Client: How does a binder grip a helical surface where greasy side chains and bare glycine patches lie among polar and charged groups? My target is the signal transduction histidine kinase dimerisation/phosphoacceptor domain-containing protein from Arenibacter sp. NBRC 103722, or possibly one domain of it.

The target sequence: MEEAKFQVSRQYRELMNLVCIISHNVRGPISILQGLIHLYELEKEVGITLIMDNINKRVDTLDRTIVDLNDSLNPQNAD

The starting minibinder, 91 residues long: SPKLYILIADDGPGGPYVQVVPEPGAPPEIKKLVDELDEAQKDPKNSEKVIKLVNEIVDLSKVSEEEKQKIKDVAKNPEDLPKAYIVPPDV

Consultant: It has to cover the nonpolar parts without stranding the polar ones. Every structure and binding verdict here is computed, not measured.

At the start, the binder's first strand lays Y5 against target L39, V46 and L50, and L7 against target I32, G35 and L36. Its second strand sets Y17 over target H24, G28, P29 and I32, while Q19 hydrogen-bonds to target N54 and R58. This design is the running best until something beats it.

Client: Does the binder bind the target better with Y5M?

Consultant: No, it is predicted to bind worse. Methionine keeps target L39 and V46 but loses L50, and the salt bridge from binder K3 to target E45 goes too. Binder A84 and I86 now reach target L39, but apparently cannot make up for the broad aromatic ring.

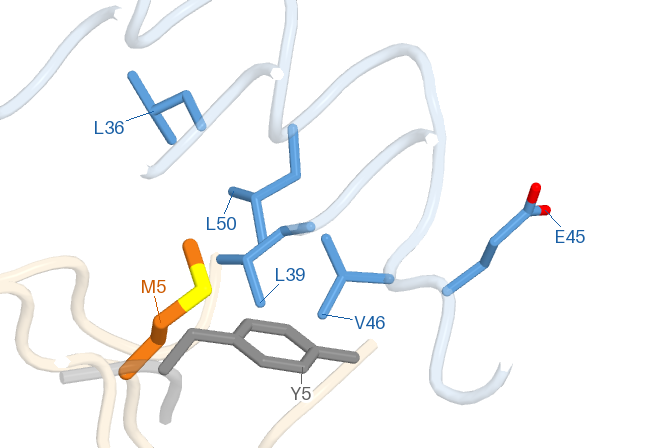
Y5M, with the old side chain gray, the new one orange, and target residues including L39, V46 and L50 blue. Only one of the repeated predictions is pictured each time, with dashes for its possible hydrogen bonds; some don't hold up in repeat predictions, and the text doesn't count them.

Client: Is L7I an improvement or a regression over the running best?

Consultant: Neither; it is predicted to perform on par, so leucine stays. Isoleucine covers the same target I32, G35 and L36, as suits a similarly sized hydrophobic residue. New contacts from binder K3 to target E43 and binder A9 to target S31 bring no clear gain.

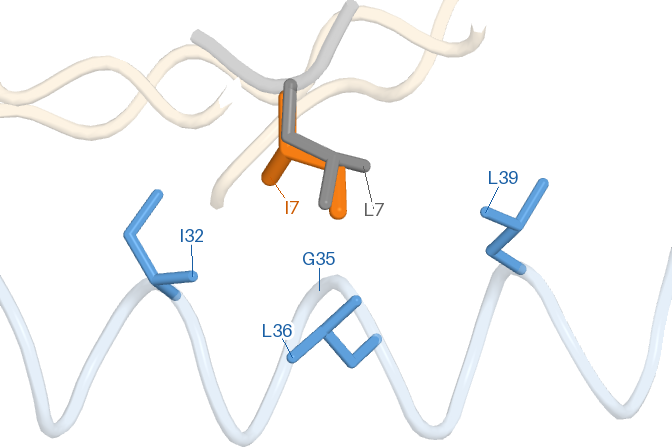
L7I beside target I32, G35, L36 and L39.

Client: What is your verdict on A9L+Y17N: a help, a hindrance, or neither?

Consultant: A large predicted hindrance. The binder cannot be placed with confidence, so its new contacts are unknown. Asparagine may be too small to replace the ring over target G28 and P29, and leucine may crowd target S31 and I32, which binder A9 only grazes.

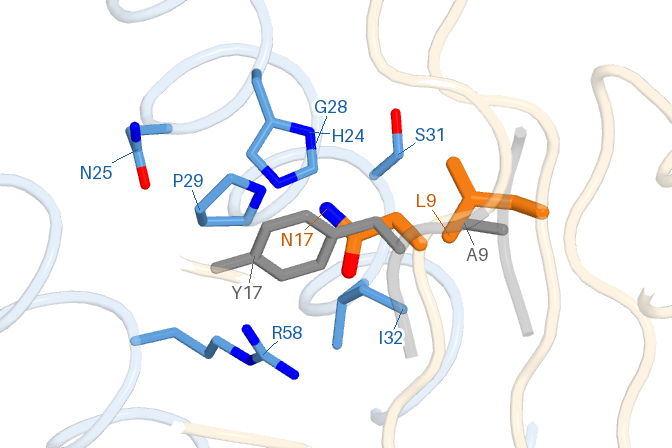
A9L+Y17N with target H24, G28, P29, S31 and I32.

Client: Does Y17R+K45L make it bind better?

Consultant: No, far worse in the prediction, again without a reliable bound arrangement. Binder K45, in a loop, only brushes target N17, whereas binder Y17 covers a broad patch. I suspect the loss of the ring, but this design does not separate the swaps.

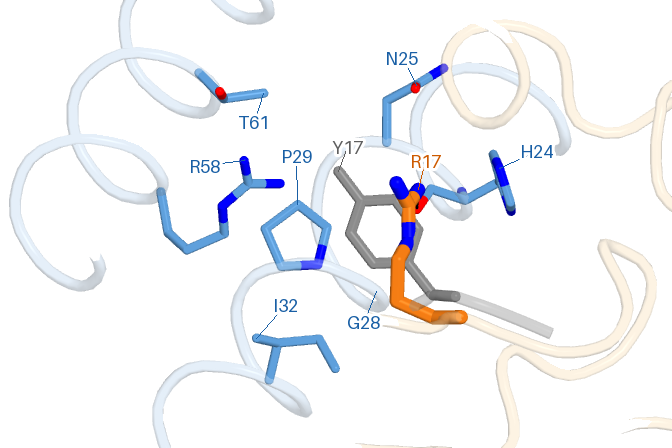
Y17R with target H24, G28, P29 and I32.

Client: Is L7P+Y17F an improvement or a regression?

Consultant: A large predicted regression. Both new side chains meet the same target residues as before, so the contacts do not explain it. Proline lacks the backbone NH used in strand pairing, and phenylalanine lacks tyrosine's hydroxyl; either could matter.

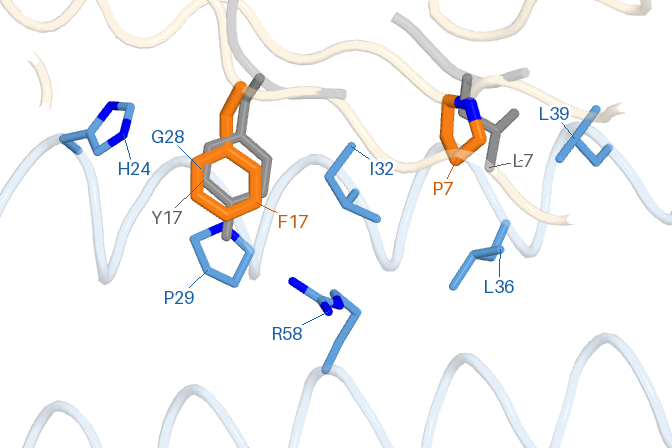
L7P+Y17F with target H24, G28, P29, I32 and L36.

Client: Does D11N+Y17R help, hinder, or neither?

Consultant: It is expected to hinder. Binder loop residue 11 loses its hydrogen bond to target H24 and merely skims R27 and G28. Binder R17 bonds to the target H24 backbone and still meets G28, P29 and I32, while binder Q19 loses its bond to target N54. A flexible, charged chain may cover this patch less well than a flat ring.

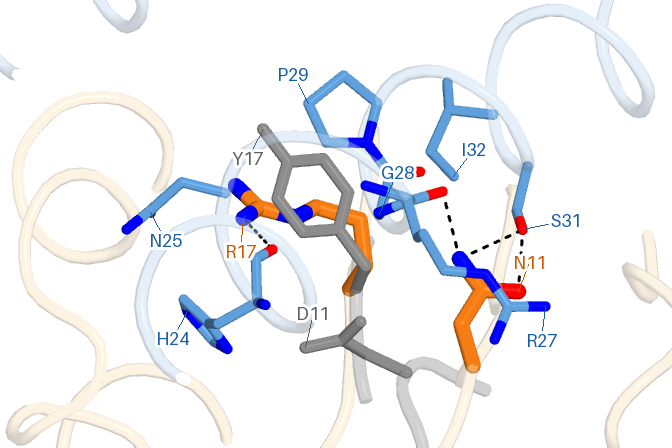
D11N+Y17R with target H24, R27, G28, P29 and I32.

Client: Is binding better with D43S?

Consultant: No, it is modelled as about the same. Aspartate and serine both make only glancing contact with target H24, so the charge at this loop position seems dispensable.

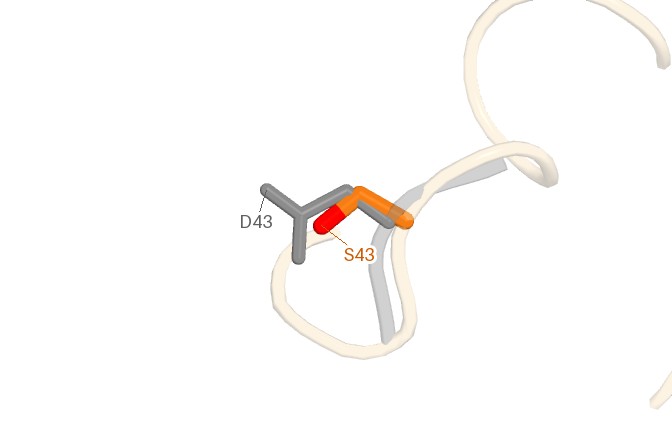
D43S, with no target residue near enough to be drawn.

Client: Would you call Y17R+P22R an improvement or a regression?

Consultant: A large regression, as computed. Binder R17 hydrogen-bonds to target H24 but no longer covers P29. Binder position 22, on the second strand, hardly reaches target L50 either way. Binder Y5 also loses target L50, and binder K42 its backbone bond to target N25. Each design with R17 has fared worse, though always alongside another swap.

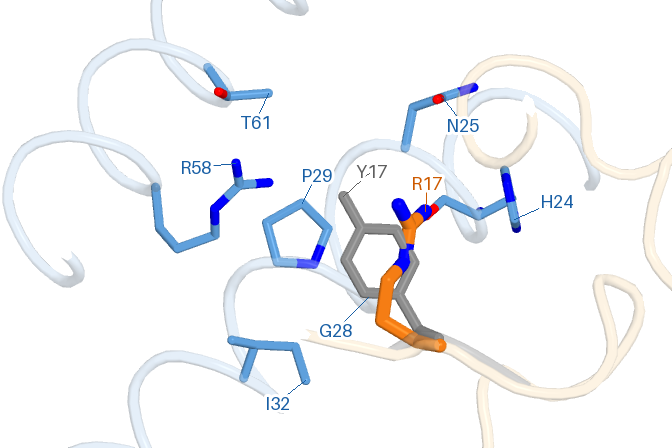
Y17R among target H24, N25, G28, P29 and I32.

Client: And your verdict on K3E?

Consultant: Neither help nor hindrance, by the prediction. Reversing this loop charge removes the salt bridge to target E45, while binder I86 picks up target L39. An exposed ion pair competes with water, which may be why losing it costs so little.

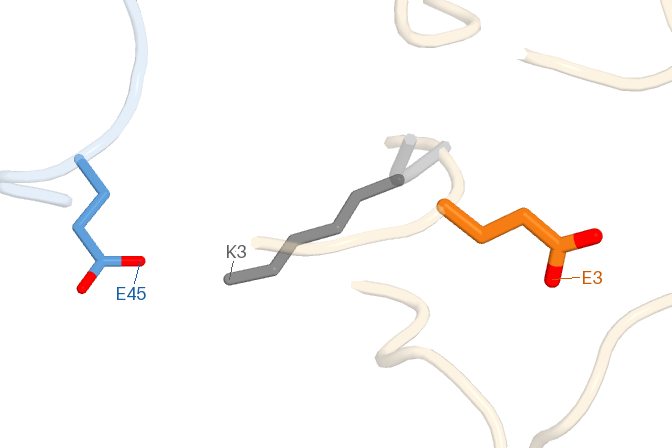
K3E with target E45.

Client: Does it bind better with D11N alone?

Consultant: No, predicted binding is about the same. Asparagine keeps a hydrogen bond to target H24 and adds bonds to the backbone of H24 and G28, so a neutral amide appears to serve. That points to Y17R as the likelier liability in D11N+Y17R.

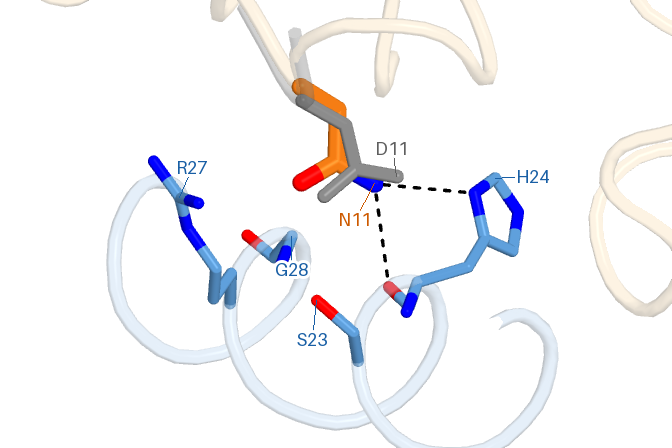
D11N near target S23, H24, R27 and G28.

Client: Is P22Q an improvement or a regression?

Consultant: A predicted improvement, and it becomes the running best. Glutamine, like proline, scarcely reaches target L50, so direct contact does not explain it. Elsewhere, binder A9 gains target I32 and binder A84 gains target L39, while binder Y5 loses target L50. Removing proline may let the strand settle differently, though arginine here does not rescue Y17R.

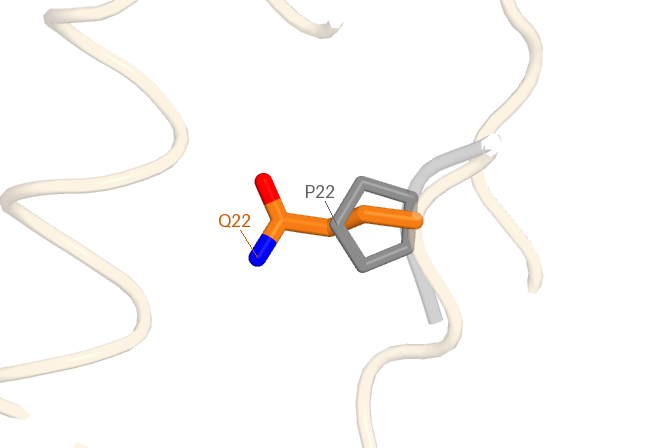
P22Q, with no target residue close enough to show.

Client: Is A9L+V20T, on top of P22Q, a help or a hindrance?

Consultant: A large hindrance, as modelled. Binder L9 meets target S31 as well as I32, while position 20 on the second strand stays at the fringe of target N54. Both designs with A9L do badly, hinting at too little room for leucine, but neither isolates it.

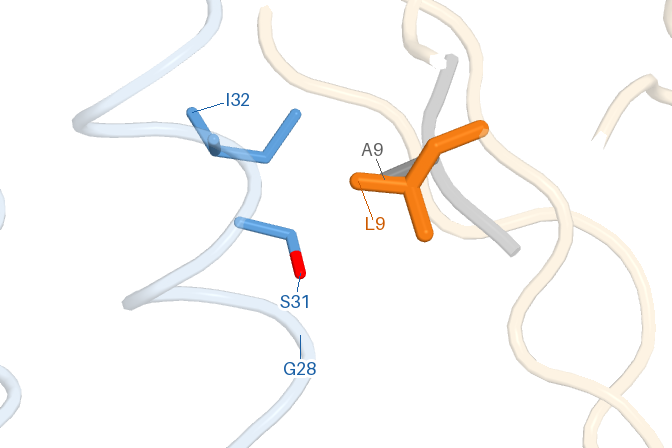
A9L against target G28, S31 and I32.

Client: Does the binder do better with Q19L+V21L?

Consultant: No, it is expected to bind worse. Both leucines add contact with target L36, and binder L21 keeps target L50 and N54. But binder position 19 gives up its hydrogen bonds to target N54 and R58. Covering polar groups without offering partners may cost more than the extra grease returns.

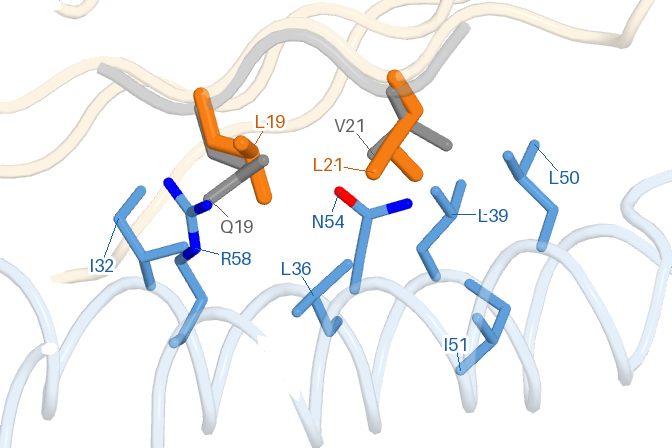
Q19L+V21L with target I32, L36, L50, N54 and R58.

Client: Is L7I+Q19N an improvement or a regression over the running best?

Consultant: A predicted improvement, so both swaps join P22Q in the running best. The shorter binder N19 still touches target I32 and bonds to N54 and R58. Binder I7 reaches target I32, which L7 no longer does in the P22Q design. Binder Y17 gains a hydrogen bond to target R58, and binder K3 a salt bridge to target E43. The earlier tie for L7I suggests that the shorter amide matters, but the gain belongs to the pair.

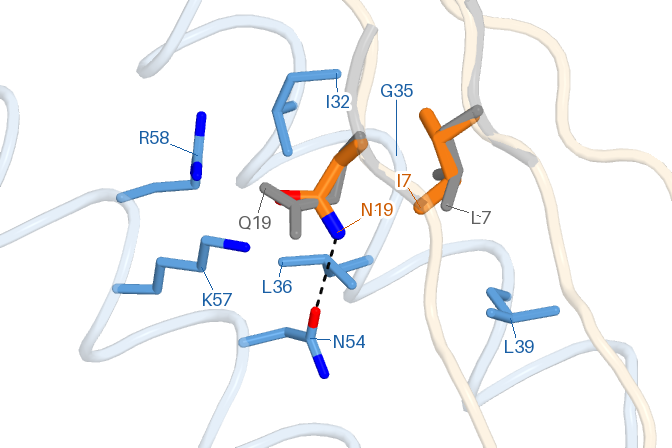
L7I+Q19N with target I32, G35, L36, N54 and R58.

Client: What about N19K: help, hindrance, or neither?

Consultant: A large predicted hindrance. Lysine still lies against target I32, but loses the hydrogen bonds to N54 and R58 and brings a positive charge close to that arginine. Repulsion and lost bonds probably both contribute, despite a new salt bridge from binder D11 to target R27.

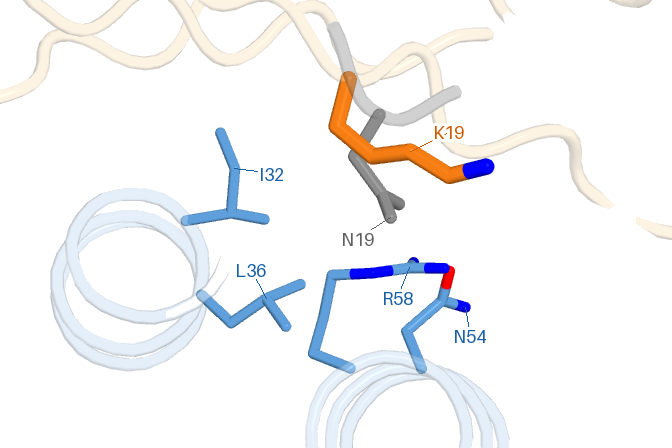
N19K facing target I32, L36, N54 and R58.

Client: Does P13D give better binding?

Consultant: No, about the same in the prediction. The loop proline rests against target C20 and S23, whereas aspartate finds no lasting partner, and binder K3 loses target E43. Those contacts appear to contribute little.

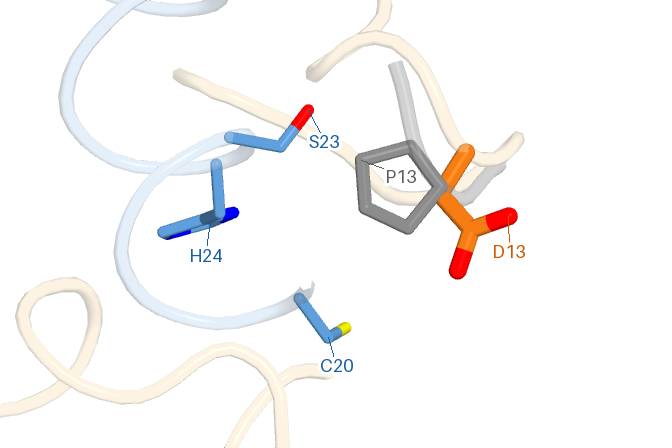
P13D near target C20, S23 and H24.

Client: Is K42A an improvement or a regression?

Consultant: Neither; it is computed to be on par. This position in the binder's first helix keeps its backbone hydrogen bond to target N25, which apparently needs no lysine side chain.

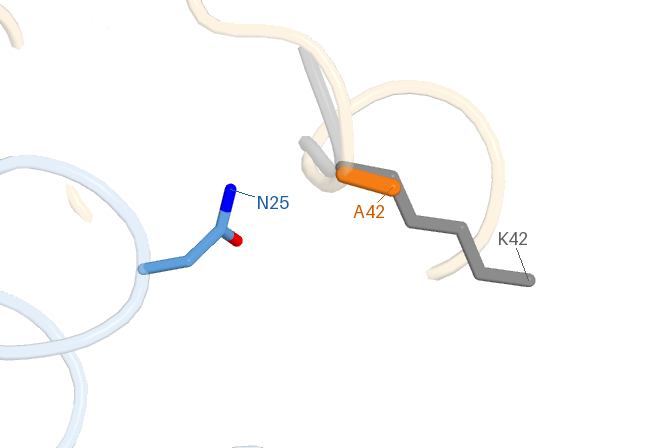
K42A with target N25.

Client: Could you give me your verdict on P44V?

Consultant: Neither help nor hindrance, really, as predicted. Valine in this loop keeps target I21 and H24 but loses C20, and binder K3 again loses target E43. Another small nonpolar residue seems adequate here.

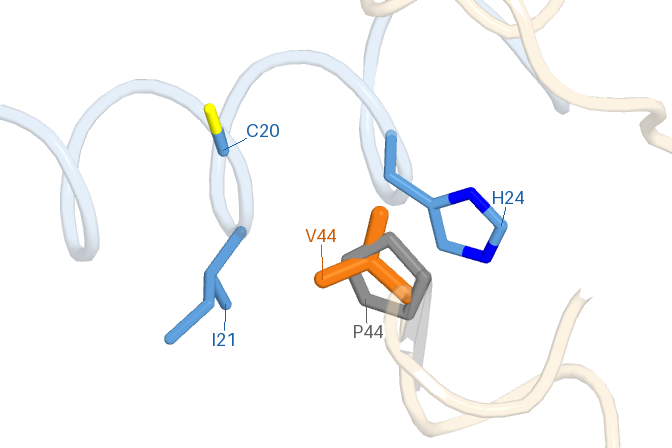
P44V beside target C20, I21 and H24.

Client: Which design comes out best overall?

Consultant: The one carrying L7I+Q19N+P22Q. It is predicted to bind far better than the start, with a confidently modelled interface.

Its sequence: SPKLYIIIADDGPGGPYVNVVQEPGAPPEIKKLVDELDEAQKDPKNSEKVIKLVNEIVDLSKVSEEEKQKIKDVAKNPEDLPKAYIVPPDV

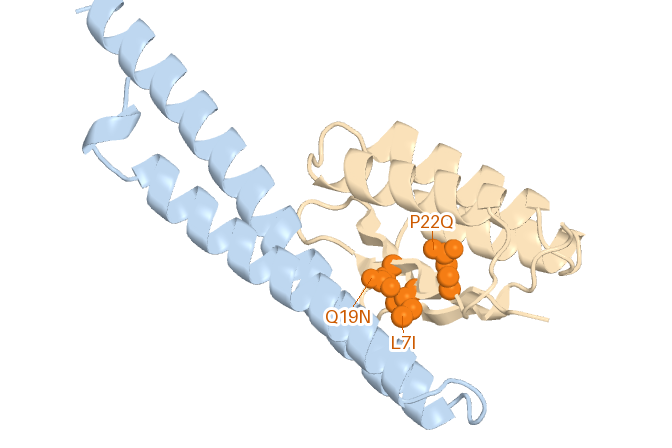
The final complex, target pale blue and binder pale orange, with the side chains changed by L7I+Q19N+P22Q as orange spheres.

Client: So what does this target want from a binder?

Consultant: The predictions favor strands that lay nonpolar side chains along its helices. That means tyrosine at binder position 5 against target L39 and V46, isoleucine or leucine at 7 over target G35 and L36, and tyrosine at 17 across target H24, G28, P29 and I32. Beside these, they favor a neutral amide at binder 19, asparagine in the best design, bonding to target N54 and R58, and glutamine over proline at binder 22. Binder positions 3, 11, 13, 42, 43 and 44 each tolerate the single swap tried, without gain.

They argue against lysine at binder 19, next to target R58, and methionine at binder 5. Less certainly, since the evidence comes from paired swaps, they also disfavor proline at binder 7, bulk at 9, replacing the tyrosine at 17, and trading the hydrogen bonds at 19 for more hydrophobic contact.